Student: The target is an AMP-dependent synthetase/ligase domain-containing protein from bacteria: MYPGEIAKSTPDKPAIIMSDTGESMSFLELHEYAERMANLFQAAGLKPGDHVALCLENRMEFLPICWGAHYAGLYYTAISSRLTAPEMAYIINDCGAGAFITSTYKAQEAIELEDDIPHVFAT

The starting design is a 91-residue minibinder: GKRRYNLMAMFDENDNVAMLMLEVEPEDDDDDDDDDARRVLIPRGPDFPPPYPFFFPSFESVEELKSDMREAIKNLPPDVREKLEKAINSL

Co-folded model of the target and the binder:
Amino acid sequence: MYPGEIAKSTPDKPAIIMSDTGESMSFLELHEYAERMANLFQAAGLKPGDHVALCLENRMEFLPICWGAHYAGLYYTAISSRLTAPEMAYIINDCGAGAFITSTYKAQEAIELEDDIPHVFAT
Amino acid sequence: GKRRYNLMAMFDENDNVAMLMLEVEPEDDDDDDDDDARRVLIPRGPDFPPPYPFFFPSFESVEELKSDMREAIKNLPPDVREKLEKAINSL
């Protein structure tokens, strides 16, 4: 199942719903978000088989970003926002992530502890 | 408001549950240098990529979790609530 294929026939159909708000994202919205993310990863130089790391709250954008990584042929690792900066840095380094997507200041500090800094995208 | 959980549910073209993202917050004290803020991605379809690393939720509190979720969504529009109840039931 791929959002872009479903969006061709049912673009406005709800694909993702958040339980706390009832907010939804259609298949077309999901596909377009995933395309934008895939383009960002590719522009940053990531190739199929590379890794990205995500440190995001449970927010609407989480799954679309995962789909963007999938569209670009990337593996992704989800990092809990409750981890300390050294713990996050260990995971980012261990998986060899070429990009780090986050919405928290603490995750930014984890990047400063690394010798090699991946591309950082803040949402 | 206090949030103890949040479920992000993804559906396929036939309204089947394709993916769940569950975040469960700790209920009270965390003196144990805790592990309690859990985020779990639960694939339900064969083609959906799981995050790495991948975790499954504890089932010992699952009925209490489902009850809390059903209460939290009771005032959402009926069509949205129906879809989310399907997702909750799939846990």
């Amino acid at each position: 199942m791929y959002p872009g294929e479903i969006a061709k026939s049912t673009p406005d159909k709800p694909a993702i719903i958040m339980s706390d708000t009832g907010e939804s994202m259609s298949f077309l919205e999901l596909h377009e978000y995933a395309e934008r993310m895939a383009n960002l990863f590719q522009a940053a130089g990531l190739k199929p088989g590379d890794h990205v790391a995500l440190c995001l709250e449970n927010r609407m954008e989480f799954l679309p970003i995962c789909w963007g990584a999938h569209y670009a042929g990337l593996y992704y690792t989800a990092i809990s926002s409750r981890l300390t900066a050294p713990e996050m840095a260990y995971i980012i380094n261990d998986c060899g992530a070429g990009a780090f997507i986050t919405s928290t200041y603490k995750a930014q500090e984890a990047i400063e502890l690394e010798d090699d800094i991946p591309h950082v995208f803040a949402t | 408001g206090k949030r103890r959980y949040n479920l992000m549910a993804m559906f396929d073209e036939n309204d089947n549950v394709a993916m769940l993202m569950l975040e469960v917050e700790p209920e009270d004290d965390d003196d144990d240098d805790d592990d309690d803020a859990r985020r779990v991605l639960i694939p339900r379809g064969p083609d959906f990529p799981p995050p790495y690393p991948f975790f499954f939720p504890s089932f010992e509190s699952v009925e209490e979790l489902k009850s809390d979720m059903r209460e939290a969504i009771k005032n959402l529009p009926p069509d949205v609530r129906e879809k989310l109840e399907k997702a909750i039931n799939s846990l």

Where do they meet?

Tutor: All structures and binding effects here are computed, not measured. The binder's first strand pairs with the backbone of target A15, I17 and S19, while binder M8 and M10 rest against a hydrophobic patch including target I16, L63 and W67. A binder loop runs past target Y76.

Student: How does R39Q/F55Y affect complex formation?

Tutor: It is predicted to favour it. Binder R39 hydrogen-bonds to the backbone of target L56 and lies against E57. The shorter Q39 keeps that bond and adds others to target N58 and S81, plausibly because an amide both donates and accepts. Binder F55 has no steady contact, whereas Y55 meets target T77 and I91 and pairs backbones with A78 and S80. Either mutation could be responsible, and both enter the parent sequence, the best design so far.

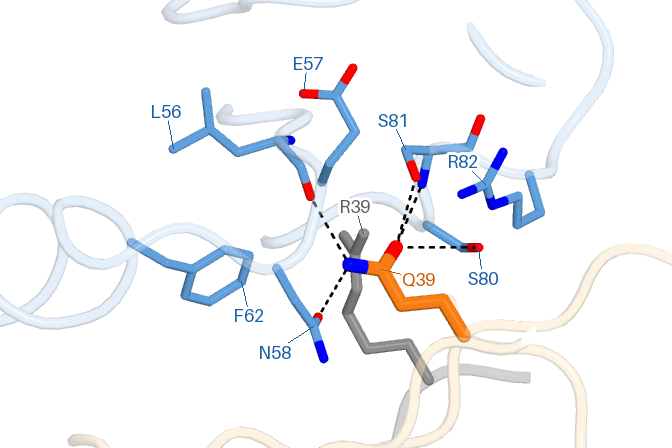
R39Q near target L56, N58 and S81, with the old side chain gray, the new one orange and target residues blue. Here and below, any dashes link polar atoms that lie close in one sampled model; some don't hold up in repeat predictions, and the text doesn't count them.

Student: What's the likely effect of M8I/M21L?

Tutor: A predicted gain in binding, so both are kept. Binder M8 touches target I16, M18, F62 and L63, while I8 touches M18 and N58. Binder L21 retains methionine's contacts with target N58 and F62, and binder F56 gains target I79. Less flexible side chains may cost less to immobilize.

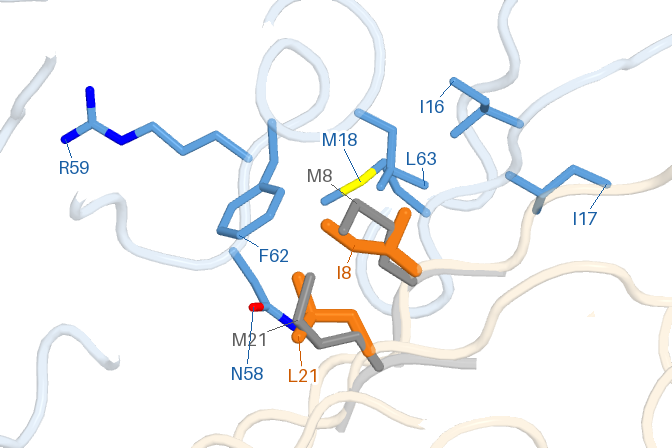
M8I/M21L near target M18, N58 and F62.

Student: Does the binder attach better after I8W/A9G/F11I?

Tutor: No, it is predicted to attach far less well, and cannot be placed reliably. All three mutations lie in the first strand. Tryptophan may crowd target M18 and N58, glycine may loosen the strand, and isoleucine may fit target I17 poorly.

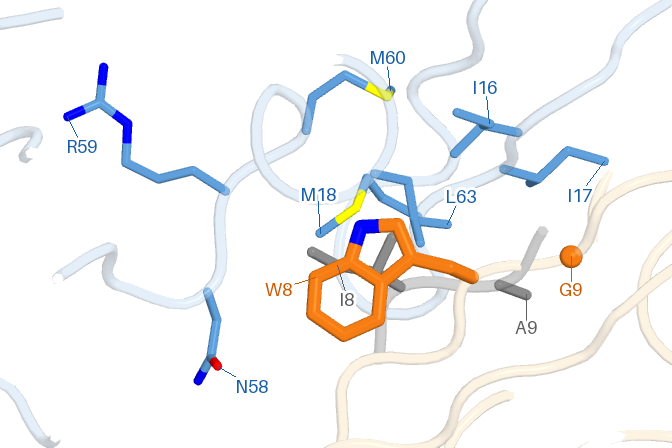
I8W/A9G near target I17, M18 and N58.

Student: Is A18I/Y52H/P53H likely to strengthen binding?

Tutor: Yes, that is the prediction, and all three join the parent sequence. Binder I18 newly reaches target M1. Binder H52 keeps the backbone pairing with target Y76 and adds packing against H51 and Y75. Binder H53 trades contact with target T77 for backbone pairing with A78, perhaps helped by the backbone NH that proline lacks.

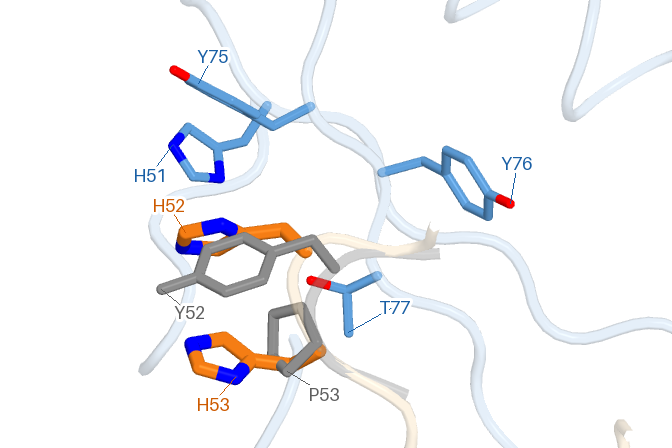
Y52H/P53H near target H51, Y75, Y76 and T77.

Student: True or false: D12M/P49E/F56Y changes binding very little.

Tutor: False; predicted binding deteriorates sharply, leaving no dependable arrangement. Binder D12 only grazes the target and F56 lies along target A78 to S80. Binder P49 nestles against target W67 and H70, where burying a charge could be costly, though this variant doesn't isolate that mutation.

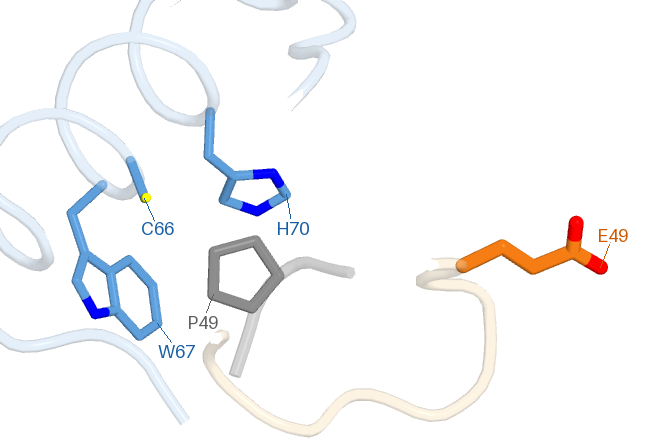
P49E, laid onto the parent's pose, near target C66, W67 and H70.

Student: Predict how R38K/L41F/P50K affects complex formation.

Tutor: It is predicted to be favoured, and all three carry forward. In the third strand, binder L41 hardly reaches the target, while the larger F41 settles against target F62 and A78, possibly filling hydrophobic space. Binder K38 and K50 make only glancing contacts, and binder V80 loses target G22.

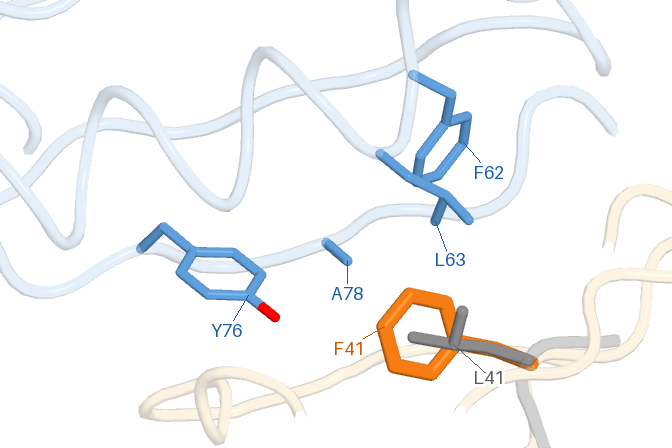
L41F near target F62, L63, Y76 and A78.

Student: What should I expect from L21M/F59V?

Tutor: No real change in predicted binding, so the parent sequence stays. Binder M21 adds target L63 to its contacts without evident benefit, and binder position 59 has no steady contact either way.

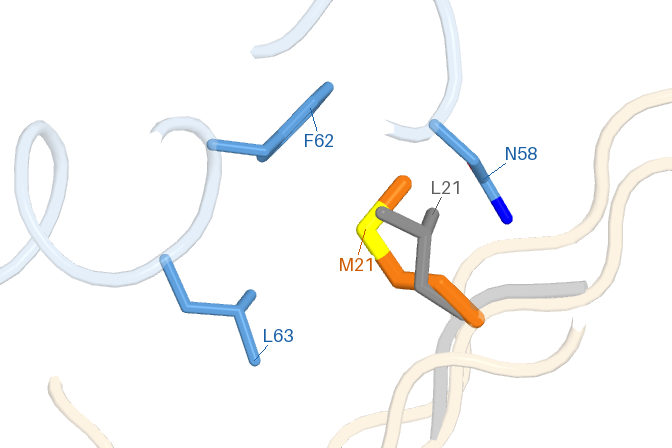
L21M near target N58, F62 and L63.

Student: Does I8T/A9R/D12N make the binder attach better?

Tutor: No, it is expected to attach far less well, and no trustworthy pose emerges. In the current parent sequence, I8 touches target M18, N58, R59 and L63, and binder A9 pairs with target I17. Threonine offers less hydrophobic surface, and arginine may obstruct the pairing. Binder D12 is peripheral.

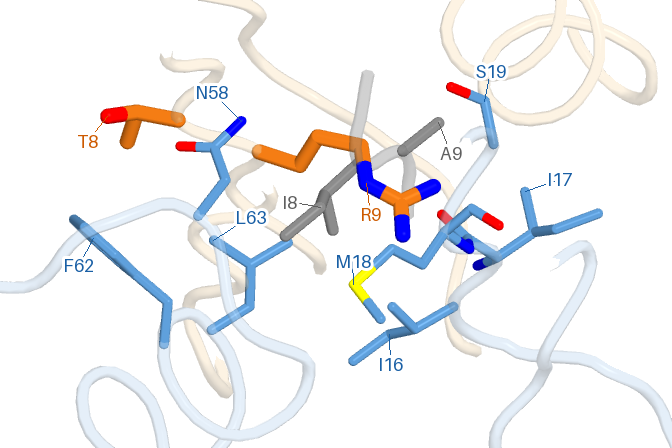
I8T/A9R, laid onto the parent's pose, near target I17, M18 and L63.

Student: Is N6S/D15N/P57A likely to strengthen binding?

Tutor: No, it is predicted to be neutral and isn't kept. Binder S6 still hydrogen-bonds to target D20, and binder N15 replaces a salt bridge to target K13 with a hydrogen bond. Binder A57 loses only a faint touch on target S80.

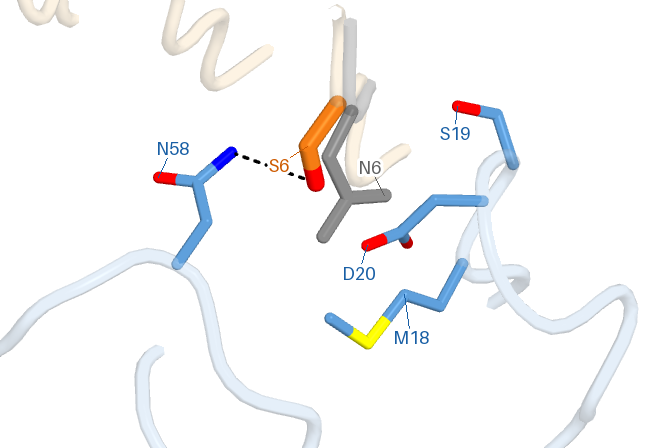
N6S near target S19, D20 and N58.

Student: True or false: Y5R/Y55F changes binding very little.

Tutor: True, as modelled, so neither is adopted. Binder position 5 stays marginal. Binder F55 keeps tyrosine's backbone pairing and its packing against target T77 and I91, suggesting the hydroxyl is dispensable.

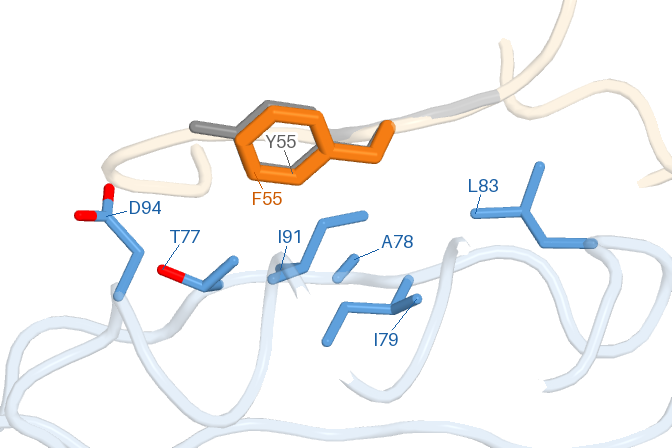
Y55F near target T77, A78 and I91.

Student: What does D15E/H53R/F56Y do to complex formation?

Tutor: It is predicted to leave it about the same, and the parent sequence stands. Binder E15 touches target K13 without the salt bridge, while binder R53 and Y56 preserve their predecessors' contacts. That makes F56Y a less likely culprit in D12M/P49E/F56Y.

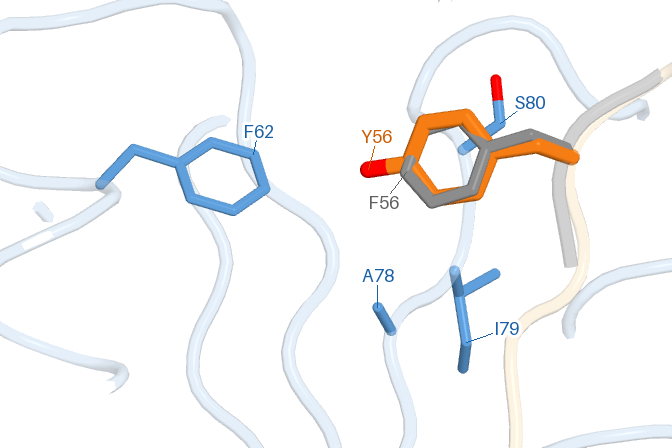
F56Y near target A78, I79 and S80.

Student: What's the likely effect of K38R/P51I?

Tutor: A predicted loss in binding. Binder position 38 still brushes target R82, and position 51 still rests on target Y76, so the contacts don't explain it. Proline may help shape the loop.

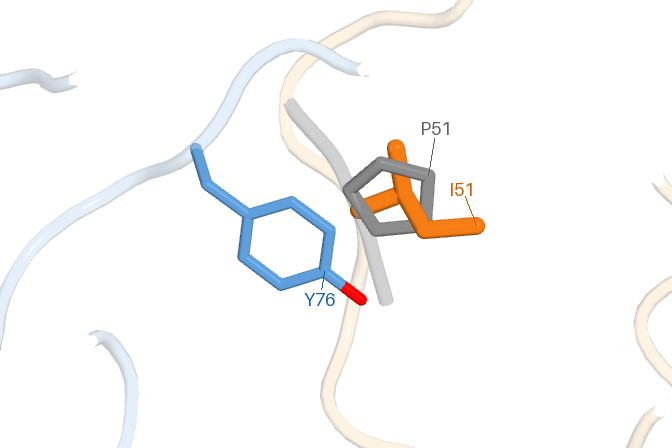
P51I beside target Y76.

Student: Is attachment better after N6D/A72D?

Tutor: No, it is computed to be about as before, and neither is kept. Binder D6 exchanges hydrogen bonds for a like charge near target D20, and binder D72 loses a backbone bond to target S19. The contacts don't explain why this is tolerated.

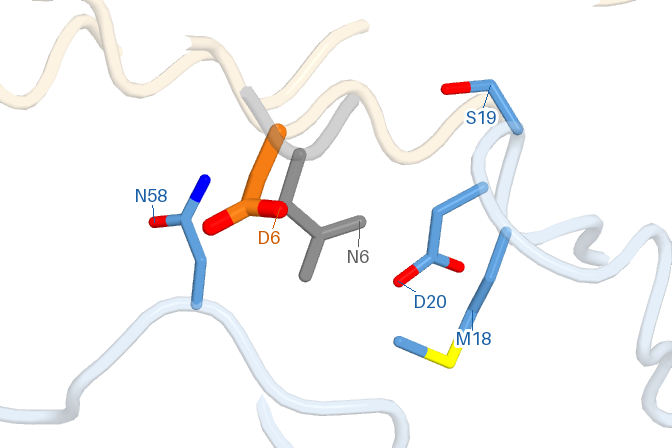
N6D near target S19, D20 and N58.

Student: Would I8L/F41Y strengthen binding?

Tutor: No, the prediction is neutral, so the parent sequence stays. Binder L8 maintains hydrophobic packing, on target I16, M18 and L63. Binder Y41 swaps contact with target F62 and A78 for a hydrogen bond to Y76, perhaps an even trade.

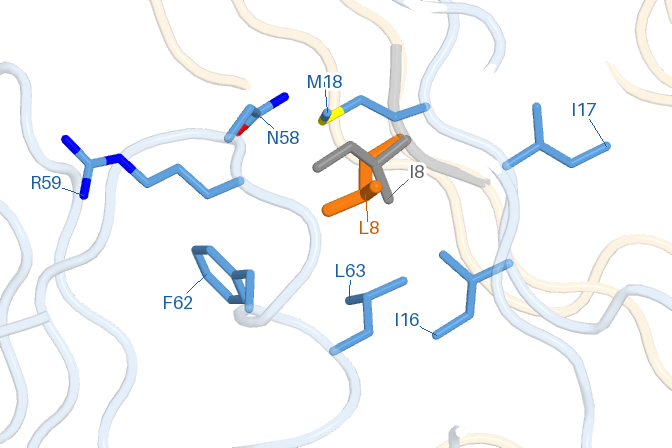
I8L near target I16, M18 and L63.

Student: True or false: A9N/F11Q/L21G makes little difference to binding.

Tutor: False; modelled binding deteriorates greatly. All three positions keep their backbone bonds, but binder Q11 loses packing on target I17, and binder G21 loses it on target N58 and F62. Backbone bonds alone appear insufficient.

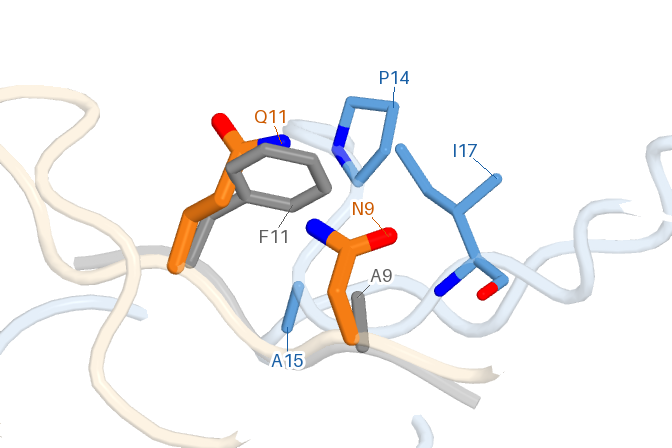
A9N/F11Q near target P14, A15 and I17.

Student: Predict the effect of L7N/P57V on complex formation.

Tutor: It is predicted to be strongly disfavoured. Binder N7 keeps leucine's backbone bonds to target S19, and binder V57 loses only a glancing contact, which explains little. Elsewhere, binder L21 and E23 lose contacts with target N58 while binder L22 gains one, so the strands may shift.

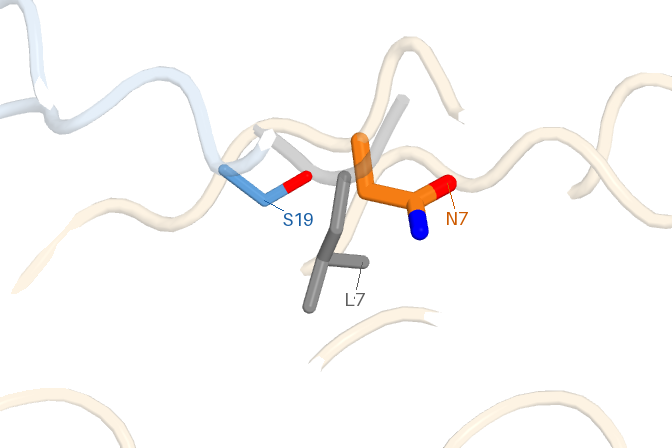
L7N beside target S19.

Student: What's the likely effect of L21M/H53K?

Tutor: No real change in expected binding. Binder M21 again adds target L63, and binder K53 keeps the pairing with target A78, which uses only its backbone.

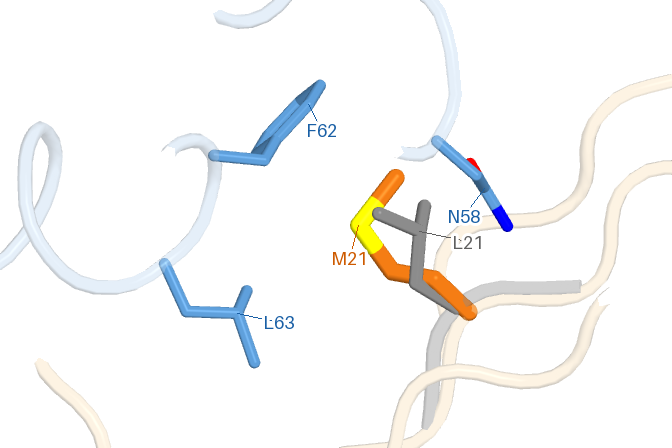
L21M near target N58, F62 and L63.

Student: Which design comes out best?

Tutor: The one combining R39Q/F55Y, M8I/M21L, A18I/Y52H/P53H and R38K/L41F/P50K, predicted to be far better than the start, with a confidently modelled interface: GKRRYNLIAMFDENDNVIMLLLEVEPEDDDDDDDDDAKQVFIPRGPDFPKPHHFYFPSFESVEELKSDMREAIKNLPPDVREKLEKAINSL

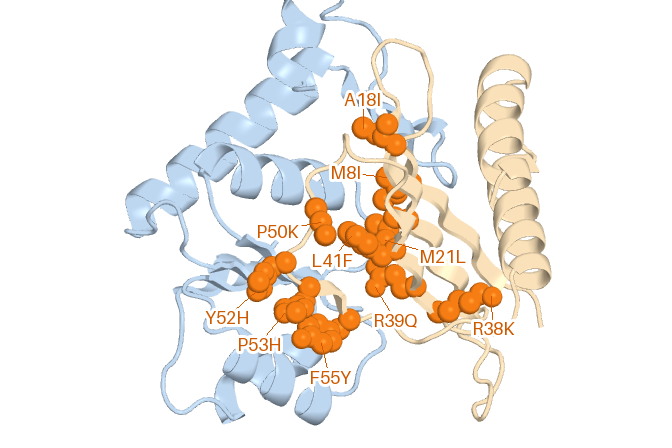
The final complex, with the target pale blue, the binder pale orange and side chains that differ from the start as orange spheres.

Student: What does this target want from a binder?

Tutor: The predictions favour backbone pairing along two stretches: binder 7, 9 and 11 with target S19, I17 and A15, and binder 52, 53 and 55 with target Y76, A78 and S80. Around these, they favour medium hydrophobic side chains at binder 8 and 21, aromatic rings at 11, 41, 55 and 56, and a hydrogen-bonding glutamine at 39. Binder position 53 accepts histidine, arginine or lysine.

They also favour keeping binder L7, A9, P49 and P51, and avoiding tryptophan or threonine at 8 and glycine at 21. Because the mutations come in groups, each single-position preference remains an inference.